Researcher: The target is an Fe-S cluster protein from the Parcubacteria group.

Target sequence: MSFYREKILDHYSNPRNAGVLQDADCAHHLDNPLCGDAIDVFVKLRDNKIVDIAFQAGGCAISIAAMSMLSEKVKGMSRDAVLKLSEDDIIALLGIPLTMSRIKCGTLGLNALQSAIQKYDKQRTTKNSRS

Starting binder: DEEEEEFEEELDIIDKVAREFRRAFRRLRRNEKGELSEEIIKEIFKMVVKRNLKKLRKFYPDMSEEEFVEFFFRIFVRNNGGDDYFRFFFLLLQ

Co-folded model of the target and the binder:
Amino acid sequence: MSFYREKILDHYSNPRNAGVLQDADCAHHLDNPLCGDAIDVFVKLRDNKIVDIAFQAGGCAISIAAMSMLSEKVKGMSRDAVLKLSEDDIIALLGIPLTMSRIKCGTLGLNALQSAIQKYDKQRTTKNSRS
Amino acid sequence: DEEEEEFEEELDIIDKVAREFRRAFRRLRRNEKGELSEEIIKEIFKMVVKRNLKKLRKFYPDMSEEEFVEFFFRIFVRNNGGDDYFRFFFLLLQ
């Protein structure tokens, strides 16, 4: 418990990869106006892999901490592997039992990241079909 | 178990402060036109921290009121864009 609590609080107060990417290949914004959570995710891709990522977030502690941990996990991962990540992977990153409502806060960043990649894939498919 | 419940309470006070900041900021925006400054933002955090100080100190007994203000200001303003803390405000308003 103490190790995982300390890890969550550290990622909340000192989030890794916080900020923006000026040269991002794709980006996406999600919010939940009912709870006030919001996130922007910025991704740079090369050769089907995530080579850089940044995010800005406002909201609950778990949404910020989970996105911080996720941002470290996904660097170097293939685009396809990231698209297969699920809520169970967020639960594994957090490493402690939390209420379902907090777990759902933790998935906001994953959903934004996956939406950014899906939007990029759609744009590339459209360009290829034209050429 | 008791450690899990205590951590949930710790997360609750952190998130309560965040919600109260958003509510107070939204109310200020409706009543004030124009200027958003670092000083105004910090005054909002001072008000919210003072209102919650007893419970915050239950979990962080060694932090002063001013340290709590700087802690939340850093998390919600400075961390979310480096030099672009006005963008963070738009995230809070959405």

Modeller: Every structure and binding outcome here is computed, not measured.

Researcher: What does L91D do? Binder L91, in helix 4, has no consistent target contact.

Modeller: Predicted binding is greatly reduced, and the mutant cannot be placed reliably. Lost contacts don't explain this; a charge replacing leucine may disturb the binder's own packing.

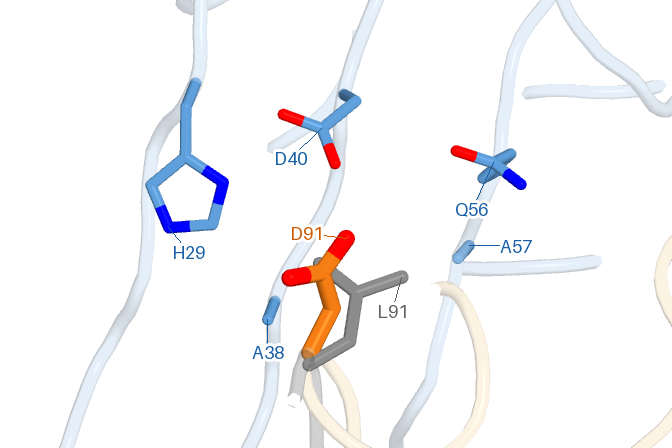
L91D overlaid on the parent's pose near target D40 and Q56, with the old side chain gray, the new orange and target residues blue. Here and below, any dashes link polar atoms that lie close in one sampled model; the text counts only contacts that most of the models share.

Researcher: And E4L+K46R+R74Q? In helix 1, E4 touches target M1 and P97. K46 in helix 2 has no steady partner, while R74 in helix 3 hydrogen-bonds to target S13 and N14.

Modeller: It scores far below the parent. The binder docks differently, with L4 against target Y12 and Q74 disengaged. Losing the arginine's hydrogen bonds may contribute, but no substitution is isolated.

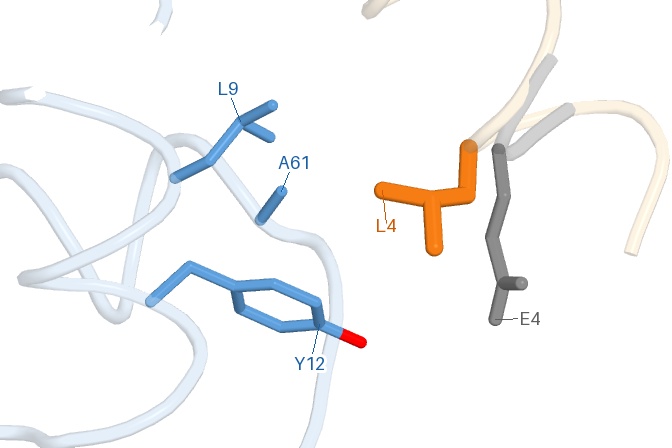
E4L near target L9, Y12 and A61, with the parent overlaid on the mutant's pose.

Researcher: What about L11A+N80A? L11 rests against target I62 and R102, and N80 against target Q56.

Modeller: Predicted binding falls sharply, with no dependable pose. Alanine probably leaves space unfilled, though either truncation could be responsible.

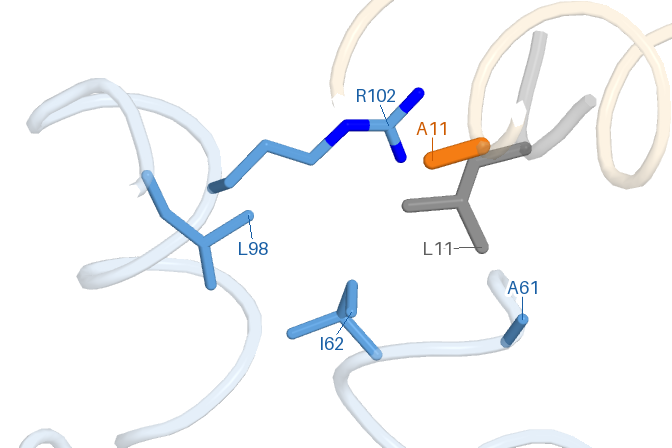
L11A beside target A61, I62, L98 and R102.

Researcher: And D15F+I75Q+N80S? D15 touches target C60, hydrogen-bonds to the A61 backbone and pairs with R102. I75 lies on target Y12 and S13, and N80 on target Q56.

Modeller: This falls far below the parent, and no convincing complex emerges. Phenylalanine cannot supply aspartate's polar bonds, and glutamine makes a hydrophobic contact polar; both are plausible costs.

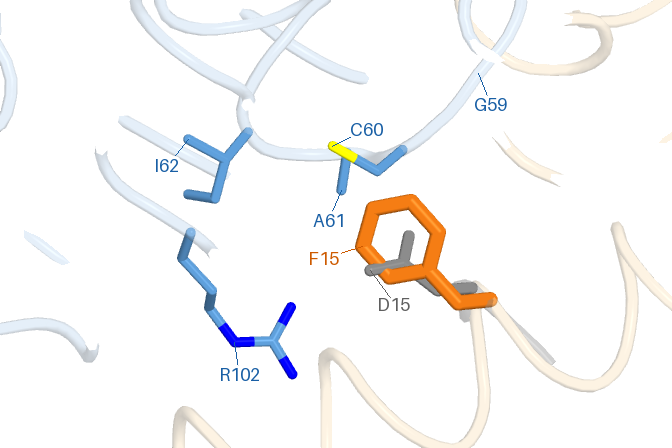
D15F overlaid on the parent's pose near target C60, A61 and R102.

Researcher: D83T changes a binder loop residue with no stable target contact. What happens?

Modeller: Predicted binding improves, making this the new parent. T83 makes no stable contact either, so the interface offers no explanation.

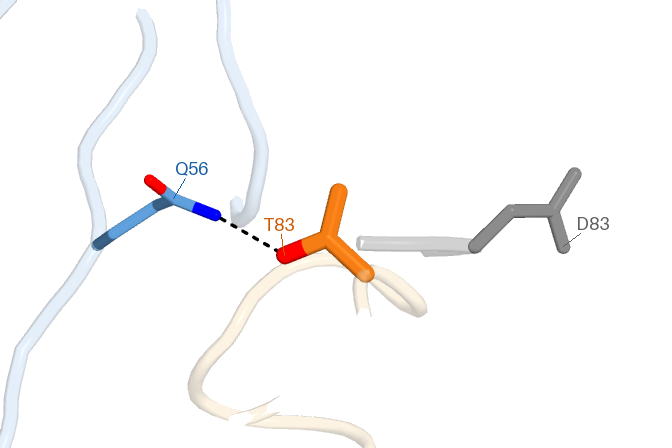
D83T with target Q56.

Researcher: How about F7M+E10D? F7 sits among target R5, I8, L9, I96 and L98, and E10 forms a salt bridge with target R5.

Modeller: Predicted binding is heavily reduced, and the placement becomes uncertain. Methionine may fill that largely hydrophobic patch less well than a ring, or the shorter aspartate may struggle to reach the arginine.

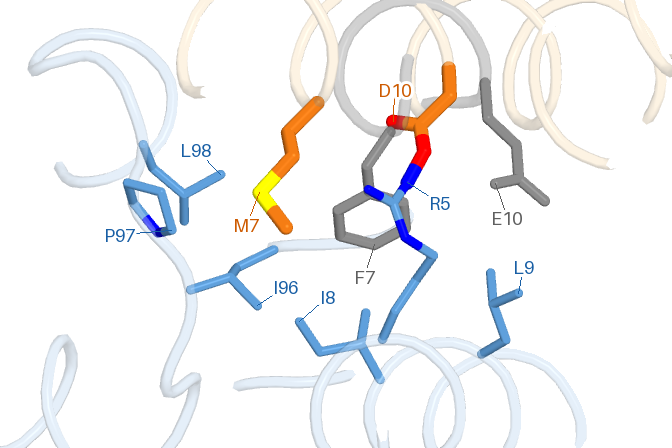
F7M+E10D among target R5, I8, L9, I96 and L98.

Researcher: And D12Q, where the aspartate forms a salt bridge with target R102?

Modeller: It scores below the parent. Q12 only grazes that arginine, and binder E8 loses its hydrogen bonds to target T99 and R102, although binder R78 gains contact with target P15. The negative charge probably helps secure this stretch of helix 1.

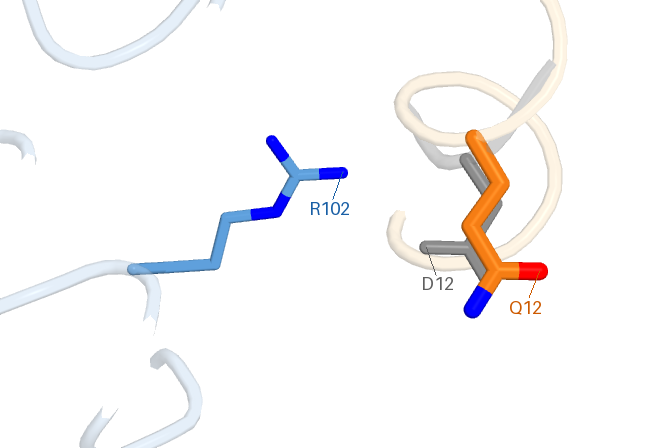
D12Q beside target R102.

Researcher: What about E8Y+N79Q? E8 hydrogen-bonds to target T99 and R102, also forming a salt bridge with the latter. N79 touches target P15.

Modeller: Predicted binding is improved, and both substitutions carry forward. Y8 hydrogen-bonds to the target's P97 backbone and leans on R102. Q79 bonds to the target's Y12 backbone and touches Y12, P15 and I64, while binder R78 engages target S13 and N14. The longer side chains may offset several lost contacts, including binder D15's salt bridge, but neither earns sole credit.

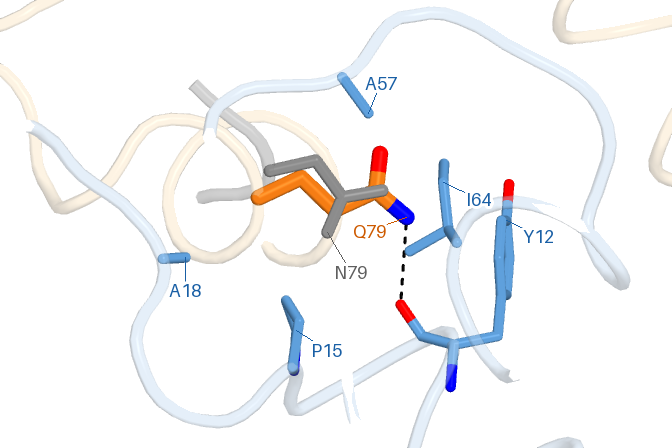
N79Q among target Y12, P15 and I64.

Researcher: Binder I14 lies against target Y12. How does I14V fare?

Modeller: Predicted binding is reduced. Valine still touches the tyrosine, so the contacts show no clear cause; with one carbon fewer, it may fit less snugly.

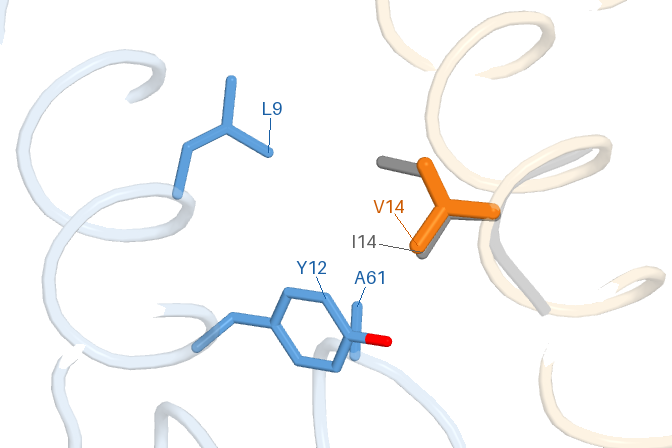
I14V near target L9, Y12 and A61.

Researcher: And E4L+K16I+R78N? E4 touches target M1 and P97, K16 has no regular partner, and R78 hydrogen-bonds to target S13 and N14.

Modeller: This scores above the parent and replaces it. L4 adds target I96 to the existing contacts, N78 keeps both hydrogen bonds, and I16 stays unengaged. Binder N80 loses a backbone bond to target Q56. Leucine plausibly suits its nonpolar neighbours, though the gain belongs to the combination.

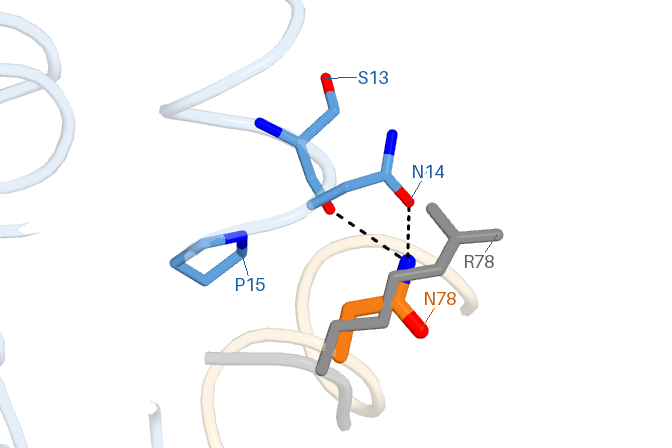
R78N beside target S13, N14 and P15.

Researcher: What of D15T+G82K+L91N? D15 contacts target C60 and the A61 backbone. Binder G82, in a loop, and L91 have no lasting target contact.

Modeller: The mutant scores below the parent. T15 preserves both contacts, and K82 and N91 gain none. Binder L11 and R19 add contacts, but N78 loses its hydrogen bond to target N14. Replacing a flexible glycine or a hydrophobic leucine might strain the fold.

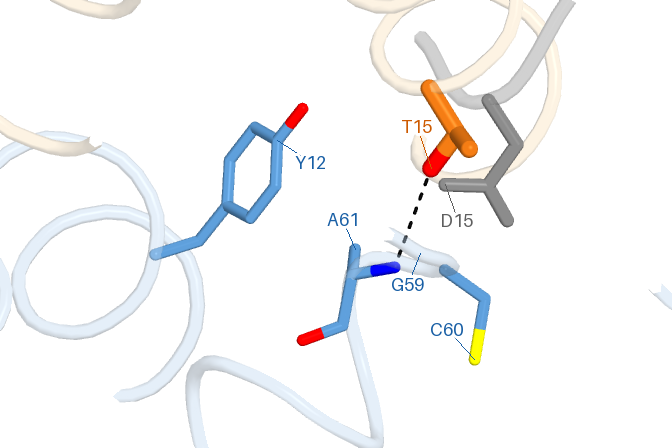
D15T near target Y12, C60 and A61.

Researcher: And Y8P+L92Y? Y8 engages target P97 and R102, while L92 in helix 4 has no steady partner.

Modeller: Predicted binding drops. P8 makes a backbone hydrogen bond to target R102 and Y92 reaches target G58, but the bond to target P97 disappears. Proline may also distort helix 1, though its effect isn't separated here.

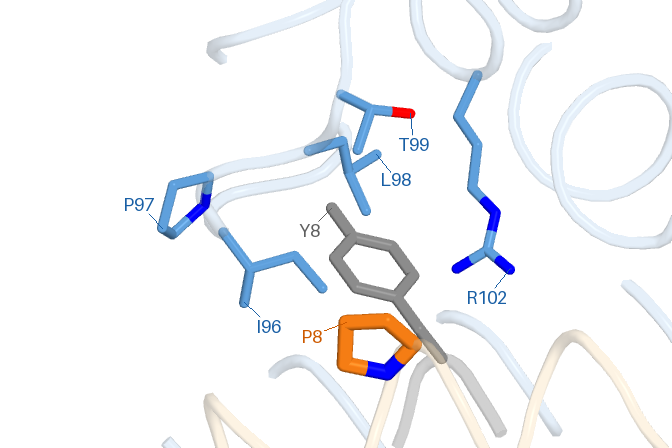
Y8P near target P97, T99 and R102.

Researcher: How about D15T+R57D? D15 meets target C60 and A61, and R57 in helix 2 has no consistent target contact.

Modeller: Predicted binding is essentially unchanged, so the parent stays. T15 retains the contacts, D57 makes none, and binder A18 and R19 gain some, including a salt bridge to target D37. Threonine seems tolerated, pointing toward G82K or L91N in the earlier loss.

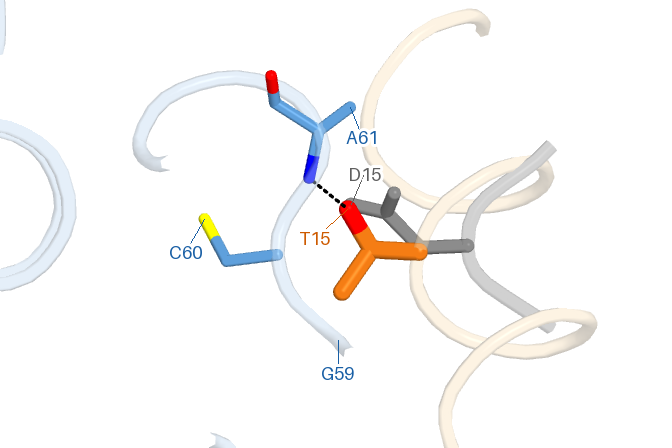
D15T beside target G59, C60 and A61.

Researcher: And K46R alone, at a position without steady target contact?

Modeller: It scores about level with the parent and isn't kept. Arginine finds no partner either. Since E4L also appears in an improved mutant, R74Q becomes the likeliest cause of the E4L+K46R+R74Q loss, although the parents differ.

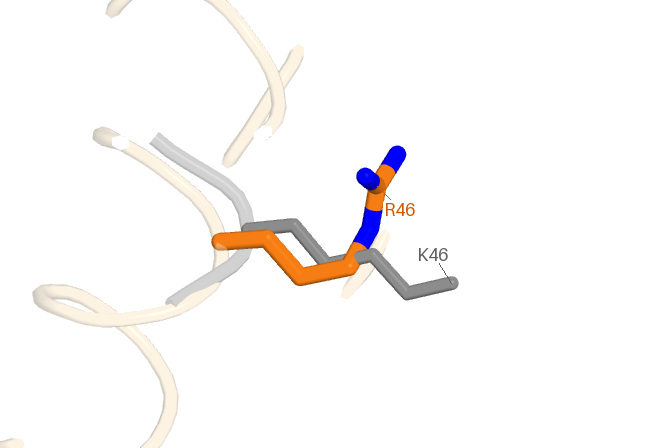
K46R, with no target residue close enough to draw.

Researcher: What about L4I+F7Y+D12R? L4 touches target M1, I96 and P97; F7 touches target R5, I8, L9 and I96; D12 pairs with target R102.

Modeller: There is a large reduction in predicted binding. The binder shifts, I4 keeps only target P97, and Y7 bonds to the target's R5 backbone but leaves L9. The salt bridge at binder position 12 is gone. Repulsion between arginines would fit the D12Q result, though altered packing may contribute.

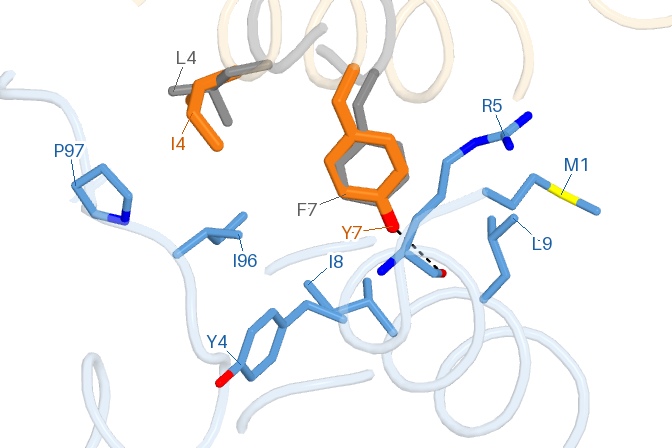
F7Y and L4I among target M1, R5, L9, I96 and P97.

Researcher: And I75Y, where isoleucine rests on target Y12 and S13?

Modeller: It lands far below the parent. Tyrosine touches the same residues, but binder N78 loses its hydrogen bond to target N14. The bulkier ring may keep helix 3 from seating closely.

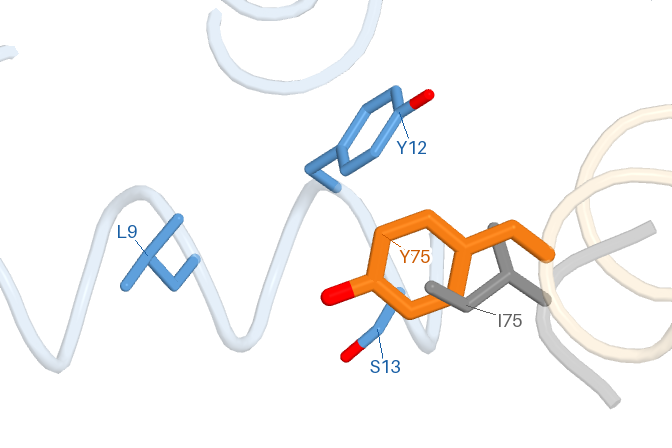
I75Y near target L9, Y12 and S13.

Researcher: Which design is best overall?

Modeller: The one carrying E4L+E8Y+K16I+R78N+N79Q+D83T. Its interface is confidently modelled, and its predicted binding is far above the starting binder's.

Its sequence: DEELEEFYEELDIIDIVAREFRRAFRRLRRNEKGELSEEIIKEIFKMVVKRNLKKLRKFYPDMSEEEFVEFFFRIFVNQNGGTDYFRFFFLLLQ

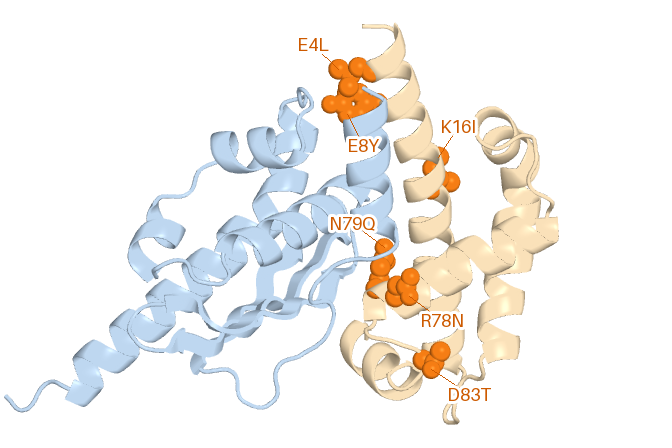
The final complex, with the target pale blue, the binder pale orange and side chains differing from the start as orange spheres.

Researcher: What does this target want from a binder?

Modeller: The predictions favor a hydrophobic face on helix 1: L4 and F7 at the target patch around M1, I8, L9 and I96, L11 on target I62, and I14 on target Y12. Around that face, they favor acids at binder positions 10 and 12 for target R5 and R102, tyrosine at 8 for the target's P97 backbone, and a small hydrogen-bonding residue, aspartate or threonine, at 15. On helix 3, they favor isoleucine at 75, with amides at 78 and 79 bonding to target Y12, S13 and N14.

They disfavor removing the charge at binder position 12, shortening I14, putting tyrosine at 75 or putting aspartate at 91. Replacing F7, truncating L11, swapping R74 for glutamine and introducing proline at 8 also look risky, though that evidence comes only from combined substitutions.